# Small ribosomal subunit protein bS20: an antibody Fv at the S26 to L47 face

Target, small ribosomal subunit protein bS20 from Chloroflexota: MPSLKSNRSQSNKYNVNLSIKTAIKSSITRLRNSVSAKDSAEETEKLLREASKVLDRAAKKNVIHKNNASRKKSRLQQLVNKSK

Starting design, an antibody Fv, each chain numbered sequentially from its own first residue: VH: QVQLQESGAELVRPGASVKLSCKASGYTSNKYNMNWVKQRPGQGLEWIGNIYLKDGETNYNQKFKDKATLTVDKSSNTAYIQLSSPTSEDSAVYYCTRGGSYGGYWGQGTTLTVSA VL: DIQLTQSPALMSASPGEKVTMTCSASSSINIVYWYQQKPRSSPKPWIYLTSSLVSGVPARFSGSGSGTSYSLTISSMEAEDAATYYCQQKYLGIATFGGGTKLELK

A model of the two together, with the target as the first chain:
């Protein structure tokens, strides 16, 4: 049986990673929904910047790899560019 | 800088069709949805529907689908709402609104009064 | 369609009190917008994208929430904050307003 300290540490790391992954998913969903709803460019570009911040933060905390963050940002930028 | 200028107050008889307008000015594209919102005296806000300025594609609240018709004049950046067969229940302030920087833009509202 | 329920419908607060009002959605949503409306005036955008303050909105205001539960908070009530507040959501081109919370100065 793992020690109580080991279980508590694993639970804390799991919860932090889940929170960050949830933030990534939410920010991308908000952006995709904004594009689909034909929101204004100002609104959509702000959501793109928010998604980029979340991805960069996740990479800085090693929740996702830097290359993964860069690829997702590039694809989201392309999505916004096509909607213009 | 974006401004939404709505048409003036209207007094109409029941059944007489009415058309309200909302002109957008300032530095803006036509790639946005203009929304229409109803507010009866002392009551809350009801979303009626929207229209995409560039192509005229519409979405309606089902409650208003048979009451309101949304159109645009692309060349003048003007959106319209036409209300069919008005009754006293249609007496309200009608706002146009769109999204944008700083949470969006609202017109000043047009008061419609449907008299007996 | 998604329904938004605001509570309380009516509340009052003394200057300096913390105020919190809620906007509950009938199913999970991602973004809520807040509007302030005073008598004889059009609604004013107040909070957008759940938590971003519109330019000029005092820093005592904040927005938060996720899923089905969202809130607007005033850290310290001021007389000018007396107004009706509406929440709104937008999804796939459809918009819905809450019924409003009227905030009065006590």
């Amino acid at each position: 049986m793992p020690s109580l300290k080991s279980n508590r540490s694993q639970s804390n790391k799991y919860n932090v990673n889940l929170s960050i992954k949830t933030a990534i998913k939410s920010s991308i969903t908000r952006l995709r929904n904004s594009v689909s709803a034909k929101d204004s460019a100002e609104e959509t570009e702000k959501l793109l910047r928010e998604a980029s911040k979340v991805l960069d933060r996740a990479a800085k905390k090693n929740v996702i790899h830097k290359n993964n963050a860069s690829r997702k940002k590039s694809r989201l930028q392309q999505l916004v560019n096509k909607s213009k | 800088q974006v401004q939404l200028q709505e048409s003036g107050a209207e007094l109409v008889r029941p059944g007489a069709s009415v058309k309200l307008s909302c002109k957008a000015s300032g530095y803006t594209s036509n790639k946005y949805n203009m929304n229409w919102v109803k507010q009866r005296p002392g009551q809350g806000l009801e979303w009626i529907g929207n229209i995409y300025l560039k192509d005229g594609e519409t979405n309606y609240n089902q409650k208003f689908k048979d009451k309101a018709t949304l159109t645009v004049d692309k060349s003048s950046n003007t959106a319209y709402i036409q209300l069919s067969s008005p009754t006293s229940e249609d007496s309200a302030v009608y706002y146009c609104t769109r999204g944008g920087s700083y949470g969006g833009y609202w017109g000043q509202g047009t008061t419609l009064t449907v008299s007996a | 369609d998604i329904q938004l329920t605001q509570s309380p419908a009516l509340m009052s607060a003394s200057p300096g009190e913390k105020v919190t009002m809620t906007c509950s959605a009938s199913s999970s949503i991602n973004i809520v917008y807040w509007y302030q409306q005073k008598p004889r005036s059009s609604p004013k955008p107040w909070i957008y994208l759940t938590s971003s303050l519109v330019s000029g909105v005092p820093a005592r205001f904040s927005g938060s929430g996720s899923g089905t539960s969202y809130s607007l908070t005033i850290s310290s009530m001021e007389a000018e904050d007396a107004a009706t507040y509406y929440c709104q959501q937008k999804y796939l081109g459809i918009a819905t307003f809450g019924g409003g919370t009227k905030l009065e100065l006590k």

The structures and binding outcomes on this page are all computed predictions; none has been measured.

## CDR-L1 beside T29 and N33

Trial 1 makes one mutation to the starting design, which is the first current lead: N to Q at position 30 of VL, in CDR-L1. N30 makes only light contact with target T29 and N33. The change is expected to make next to no difference to binding, so the lead stays as it is. Q30 rests just as lightly on T29 and N33 and also reaches R30. Both side chains are neutral amides, and Q is merely longer, which probably explains the small effect.

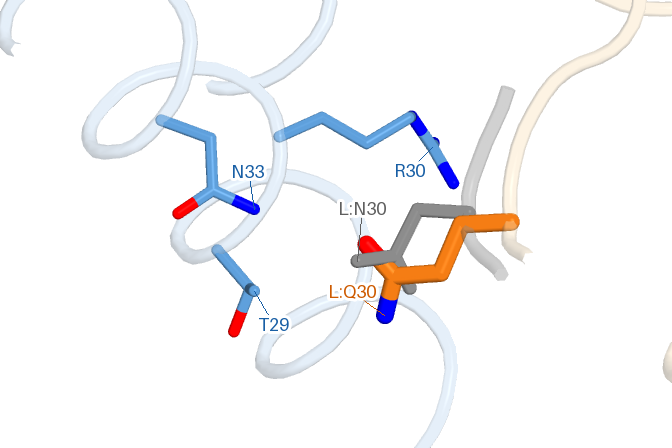
Close-up of VL N30Q with target T29, R30 and N33; the old side chain is gray, the new one orange and the target's residues blue. Each close-up shows one of several predicted models, with close polar atoms joined by dashes; the discussion ignores those that don't recur across predictions.

## CDR-H2 and the lysine at K38

Trial 2 changes Y to D at position 52 of VH, in CDR-H2. Y52 lays its ring against target K38, a loop residue that also forms salt bridges with VH D55 and E57. The mutant is predicted to bind more weakly than the current lead, which is kept. The model does not settle on a reliable placement, so no new contacts can be read. D is much smaller than Y and has no ring, and its negative charge may add little where two acids already serve the same lysine.

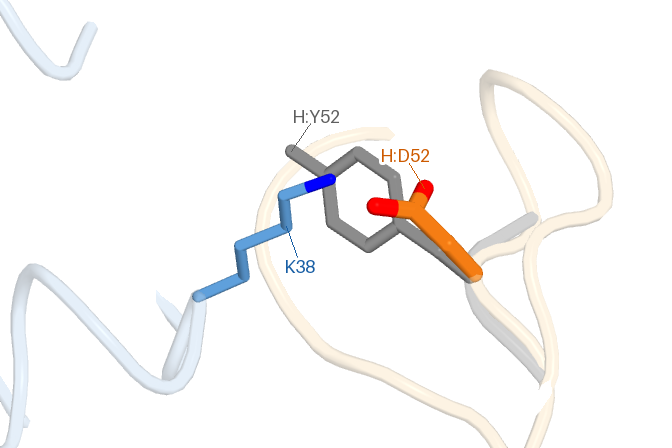
Close-up of VH Y52D beside target K38, with the variant laid onto the earlier design's pose.

Trial 3 combines three mutations: in CDR-H2 of VH, Y to E at position 52 and E to W at position 57; in CDR-L3 of VL, L to Y at position 92. Y52 packs against K38, E57 forms a salt bridge with the same lysine, and L92 lightly brushes target S36 and A37. The trio is a poorer predicted binder than the current lead and is set aside. Its placement is too uncertain to show what the new residues touch. Losing E57's charge opposite K38 may be part of the cost, but the three changes cannot be separated.

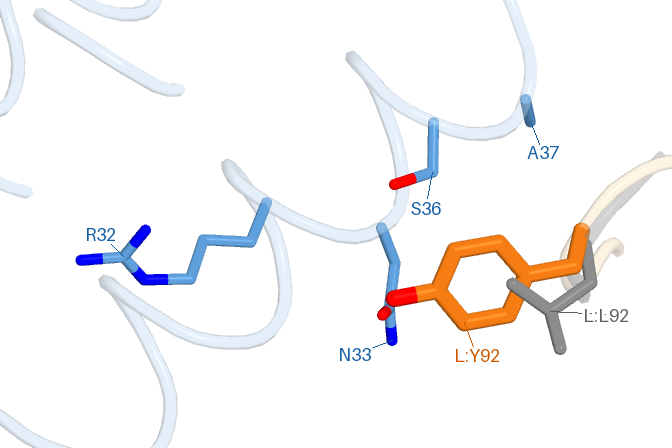
Close-up of VL L92Y near target R32, N33, S36 and A37, with the variant laid onto the earlier design's pose.

## CDR-H1 against the A37–K38 backbone and K84

Trial 4 changes N to L at position 33 of VH, in CDR-H1. The N33 side chain hydrogen-bonds to the target's backbone at A37 and K38. The mutant scores below the current lead, which carries on unchanged, and its modelled pose is not dependable. L is similar in size but has no polar group in its side chain, so it cannot make those hydrogen bonds. That is the likely reason.

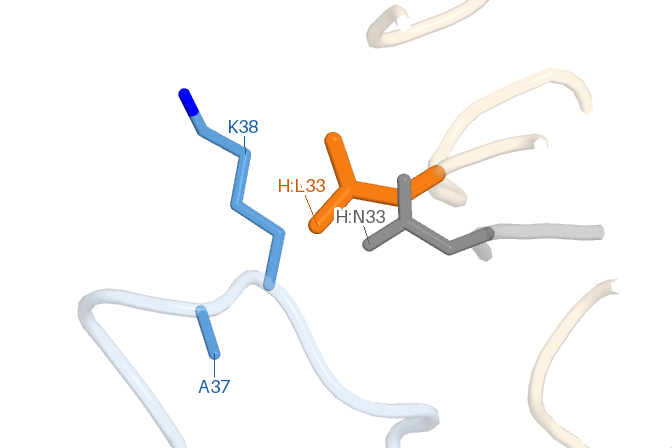
Close-up of VH N33L with target A37 and K38.

Trial 5 returns to the same residue, with N to T at position 33 of VH, so the same two hydrogen bonds are at stake. This version, too, is expected to be a weaker binder, and the lead does not change. Again no trustworthy pose emerges. T can hydrogen-bond, but its side chain is shorter and lacks the amide, so it may not replace what N provides.

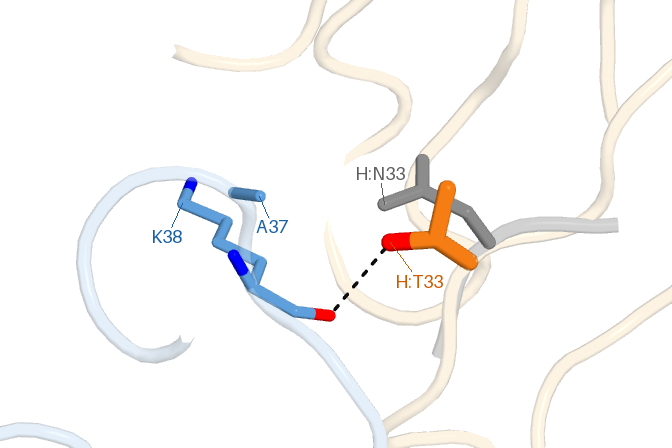
Close-up of VH N33T with target A37 and K38.

Trial 6 brings together K to L at position 31 of VH, in CDR-H1, I to V at position 31 of VL, in CDR-L1, and L to K at position 92 of VL. VH K31 packs against target K84 and hydrogen-bonds to its backbone, VL I31 packs on target R30, and L92 sits lightly near S36 and A37. The combination is expected to hurt binding, and the current lead remains. The contacts of the new residues cannot be assigned with confidence. An L at VH 31 cannot make K31's side-chain hydrogen bond, which is one plausible loss among three changes.

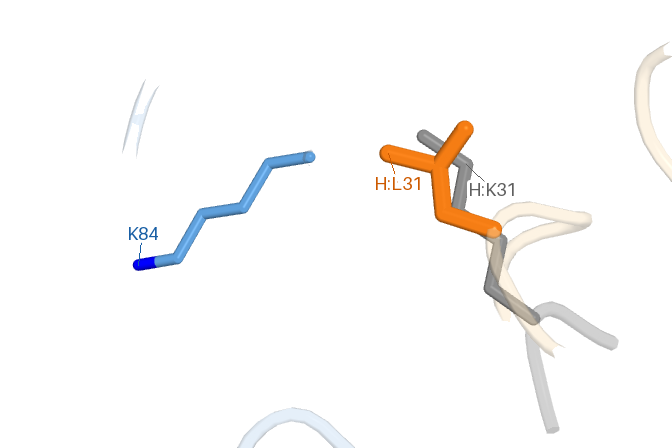
Close-up of VH K31L with target K84.

## CDR-H3 around S40 and E42

Trial 7 pairs two VH mutations, Y to F at position 52 and G to K at position 100, with I to V at position 31 of VL. Y52 packs on K38, the backbone of G100, in CDR-H3, hydrogen-bonds to target S40, and VL I31 packs on R30. The triple mutant is a poorer predicted binder, so the lead is retained. The model leaves the arrangement unresolved. F keeps the aromatic ring and V is a modest trim, whereas K puts a long side chain where G has none; crowding there is a possible cause, not an isolated one.

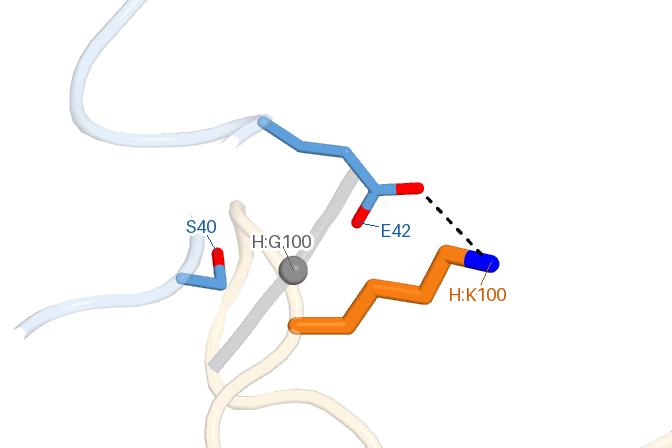
Close-up of VH G100K with target S40 and E42.

Trial 8 joins N to L at position 33 and S to G at position 101, both in VH, with L to N at position 92 of VL. N33 holds the A37 and K38 backbone, S101 packs on target E42, and L92 has only slight contact with S36 and A37. This set comes out level with the current lead and does not replace it. L33 now makes a backbone-to-backbone hydrogen bond with D39, and G101 has no steady contact. N92 hydrogen-bonds to K38 and, backbone to backbone, to S36, while the salt bridges from VH D55 and E57 to K38 disappear. The new polar contacts may roughly offset the losses.

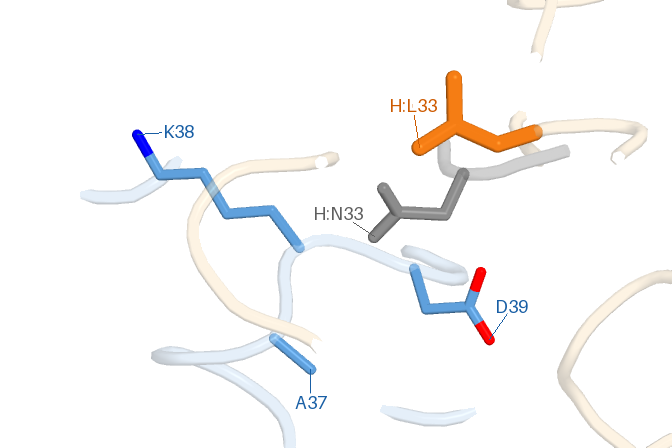
Close-up of VH N33L with target A37, K38 and D39.

## The VL framework at K46

Trial 9 changes Y to R at position 48 of VL, a framework residue that packs on target K46. The mutant is predicted to bind more weakly than the current lead, which stays in place. No firm pose is available for R48. Placing a positive charge near a lysine is likely to be unfavorable, and the aromatic ring is lost as well.

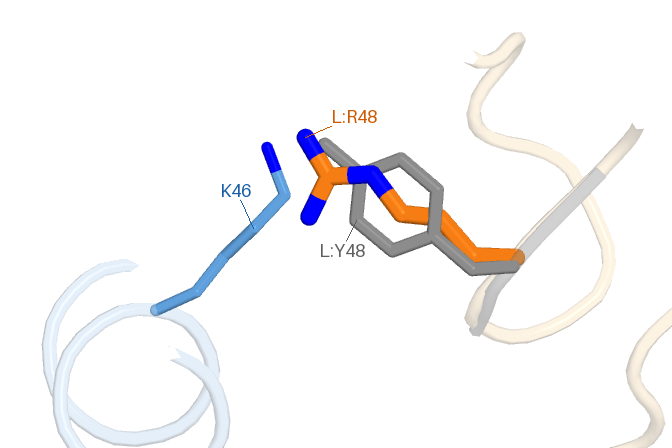
Close-up of VL Y48R with target K46, with the variant laid onto the earlier design's pose.

## CDR-H3 and its neighbors

Trial 10 changes S to K at position 101 of VH, where S101 packs on E42. Predicted binding is essentially unchanged, and the lead is not replaced. K101 still packs on E42, though no salt bridge appears. Elsewhere, VH K31 loses its hydrogen bond to the K84 backbone, and G100 loses its backbone hydrogen bond to S40. Any benefit from opposite charges at E42 may be offset by those losses.

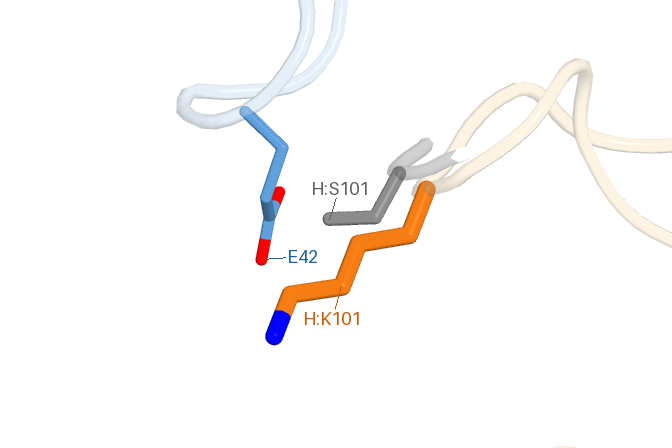
Close-up of VH S101K with target E42.

Trial 11 combines Y to V at position 52 and G to L at position 100 in VH with G to Y at position 93 of VL, in CDR-L3. Y52 packs on K38, G100 makes its backbone hydrogen bond to S40, and G93 lies close to A37 with little contact. The trio scores below the current lead and goes no further. The predicted placement is too unsure to read. Two glycines gain bulky side chains, so crowding may contribute, but the loss of the Y52 ring cannot be ruled out.

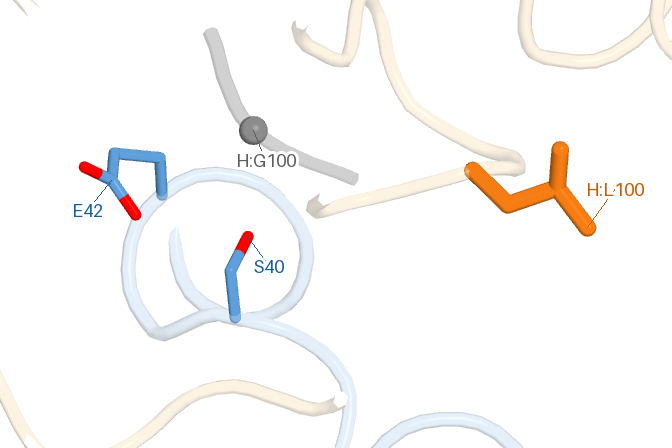
Close-up of VH G100L with target S40 and E42, with the variant laid onto the earlier design's pose.

## CDR-H1 and CDR-L3 around A37 and K38

Trial 12 changes N to W at position 33 of VH, again replacing the side chain that hydrogen-bonds to the A37 and K38 backbone. It is expected to be a weaker binder than the current lead, which is unaffected. The model offers no secure position for W33. Its side chain is far larger than N's and may not fit the same space.

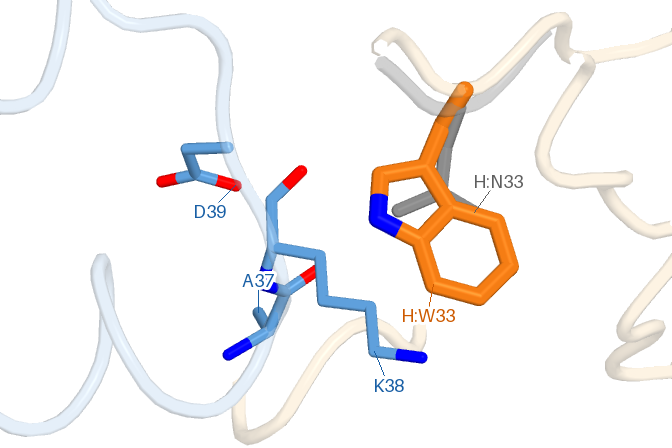
Close-up of VH N33W with target A37, K38 and D39, with the variant laid onto the earlier design's pose.

Trial 13 combines Y to V at position 52 of VH with I to V at position 31 and L to N at position 92 of VL. The original residues pack on K38, pack on R30, and lightly touch S36 and A37, respectively. The result is on a par with the current lead, which is kept. The pose shifts: V52 has no steady contact, VL V31 packs on target N33, and N92 hydrogen-bonds to K38 and, through the backbones, to S36. VH K31 leaves K84 for a salt bridge with E45 and a backbone hydrogen bond with E42; VH N33 packs on S40, and the D55 salt bridge to K38 is lost. Gains and losses seem to balance.

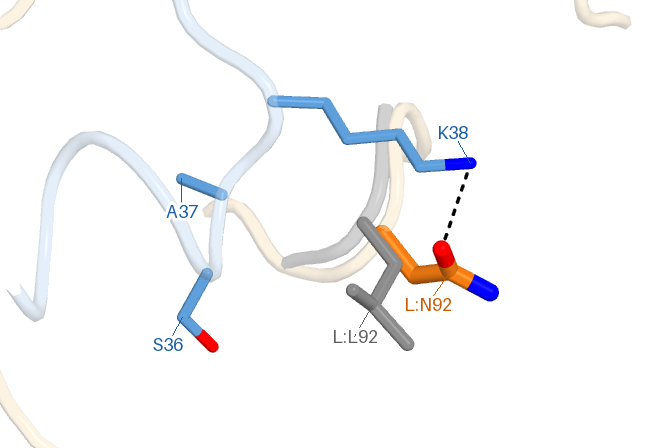
Close-up of VL L92N with target S36, A37 and K38, with the old binder laid onto the new pose.

Trial 14 joins N to G at position 33 and S to L at position 101 in VH with L to I at position 92 of VL. N33 hydrogen-bonds to the A37 and K38 backbone, S101 packs on E42, and L92 makes slight contact with S36 and A37. The combination is a poorer predicted binder, and the current lead holds. Its contacts remain undefined. G33 has no side chain to replace N33's hydrogen bonds, a likely but unisolated cost.

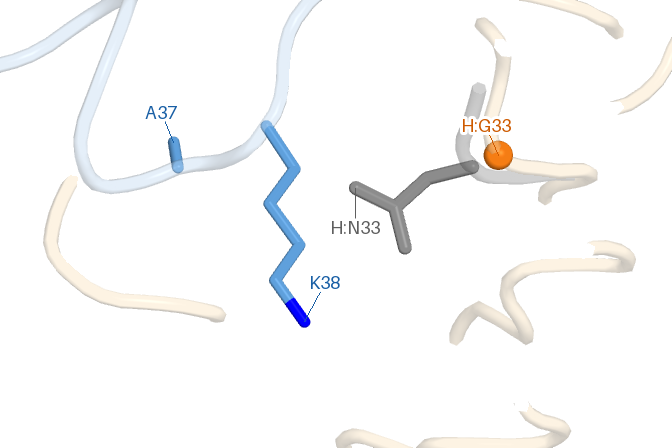
Close-up of VH N33G with target A37 and K38, with the variant laid onto the earlier design's pose.

## CDR-L1 facing R30

Trial 15 changes I to D at position 31 of VL, where I31 packs on target R30. The mutant is predicted to bind far more tightly than the current lead and takes its place. D31 forms a salt bridge with R30, and the pose shifts. VL L49 now packs on R30 and hydrogen-bonds to it through its backbone, while VH S101 packs on L47. In exchange, VH K31 no longer packs on K84, N33 loses its hydrogen bond to the K38 backbone, and G100 loses its bond to S40. Opposite charges at D31 and R30 are the simplest explanation for the gain.

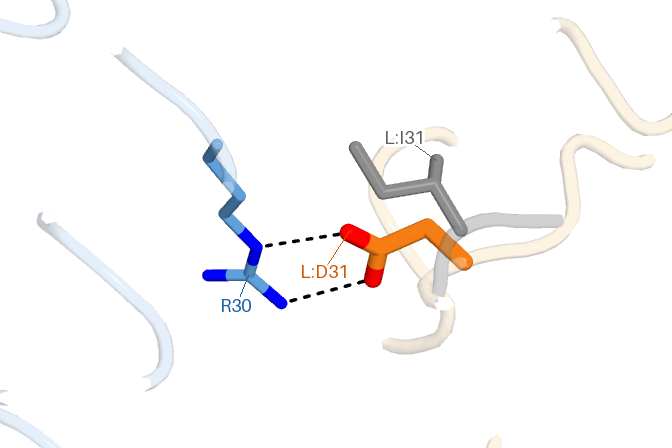
Close-up of VL I31D with target R30, with the old binder laid onto the new pose.

## CDR-H3 facing K46

Trial 16 builds on the I31D design with G to D at position 103 of VH, in CDR-H3. G103 has no steady contact with the target. The mutant scores above the current lead and becomes the new one. D103 forms a salt bridge with K46, and VH N33 now packs on K38. A negative charge facing a lysine probably accounts for the improvement.

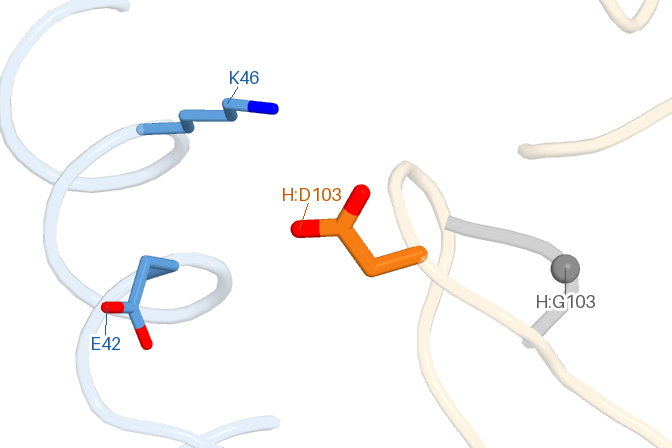
Close-up of VH G103D with target E42 and K46, with the old binder laid onto the new pose.

## CDR-H3 and both VL loops

Trial 17 starts from the design carrying I31D and G103D and adds Y to G at position 102 of VH, N to Q at position 30 of VL, and A to P at position 95 of VL, in CDR-L3. Y102 packs on E43, K46 and L47 and makes a backbone hydrogen bond to E43; N30 packs on T29; A95 has no steady contact. Together, the mutations are expected to help, and the result is the new lead. Q30 keeps its packing on T29 and adds a hydrogen bond to S26, which its extra length may allow. G102 and P95 have no steady contacts. VH R98 gains a salt bridge with E42 and a hydrogen bond to S40, and VL Y91 packs on target N33. VH N33 no longer packs on K38, and D31 keeps only its salt bridge to R30. The contacts do not show how much each mutation contributes.

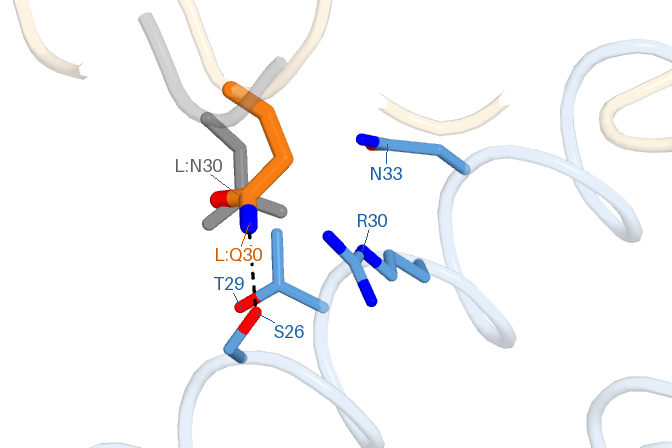
Close-up of VL N30Q with target S26, T29, R30 and N33.

## The complete interface

The best design overall is the one from trial 17, with I31D, N30Q and A95P in VL and G103D and Y102G in VH. It is predicted to bind far more tightly than the starting design.

Final design, VH and VL: VH: QVQLQESGAELVRPGASVKLSCKASGYTSNKYNMNWVKQRPGQGLEWIGNIYLKDGETNYNQKFKDKATLTVDKSSNTAYIQLSSPTSEDSAVYYCTRGGSGDGYWGQGTTLTVSA VL: DIQLTQSPALMSASPGEKVTMTCSASSSIQDVYWYQQKPRSSPKPWIYLTSSLVSGVPARFSGSGSGTSYSLTISSMEAEDAATYYCQQKYLGIPTFGGGTKLELK

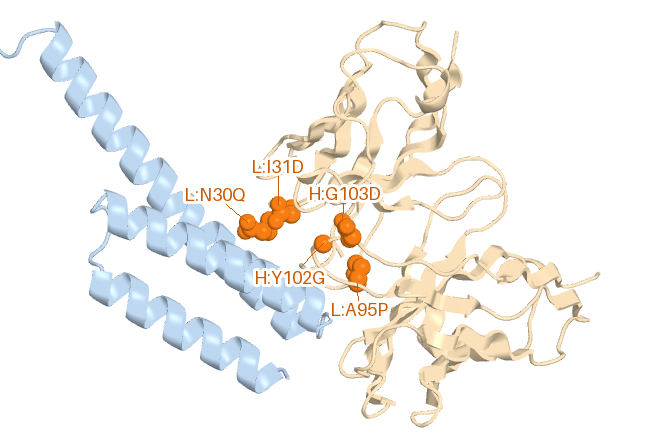
The whole final complex, with the target pale blue, the binder pale orange and the side chains that differ from the start shown as orange spheres.

## What this target wants from a binder

The predictions favor acids facing the target's basic residues. The clearest case is VL 31, where D opposite R30 brings a large predicted gain on its own, while V appears only in combinations that are no better than the lead. D at VH 103 also helps alone, although its salt bridge with K46 is not among the confident contacts of the final model. VH E57 pairs with K38 and R98 with E42, so matching charges matters in both directions. The R at VL 48, near K46, is disfavored.

VH 33 calls for N, whose side chain reaches the target backbone around A37 and K38. L, T and W are each predicted to be worse alone, and G falls short in a combination. L breaks even only alongside two other mutations. VH 52 favors Y against K38: D is worse alone, while E, F and V appear only in mixed sets, one of which, with V, holds level.

Other positions look more forgiving or remain unresolved. VH 101 tolerates K, and VL 30 accepts Q, which finds S26 in the final design. N at VL 92 makes polar contacts in two sets that hold level, whereas Y, K and I occur only in poorer ones. Large side chains at VH 100 also occur only in poorer sets, which is a reason for caution rather than proof. The safest course the predictions support is to keep VH N33 and Y52, place acids opposite R30 and K46, and avoid adding positive charge beside the target's lysines.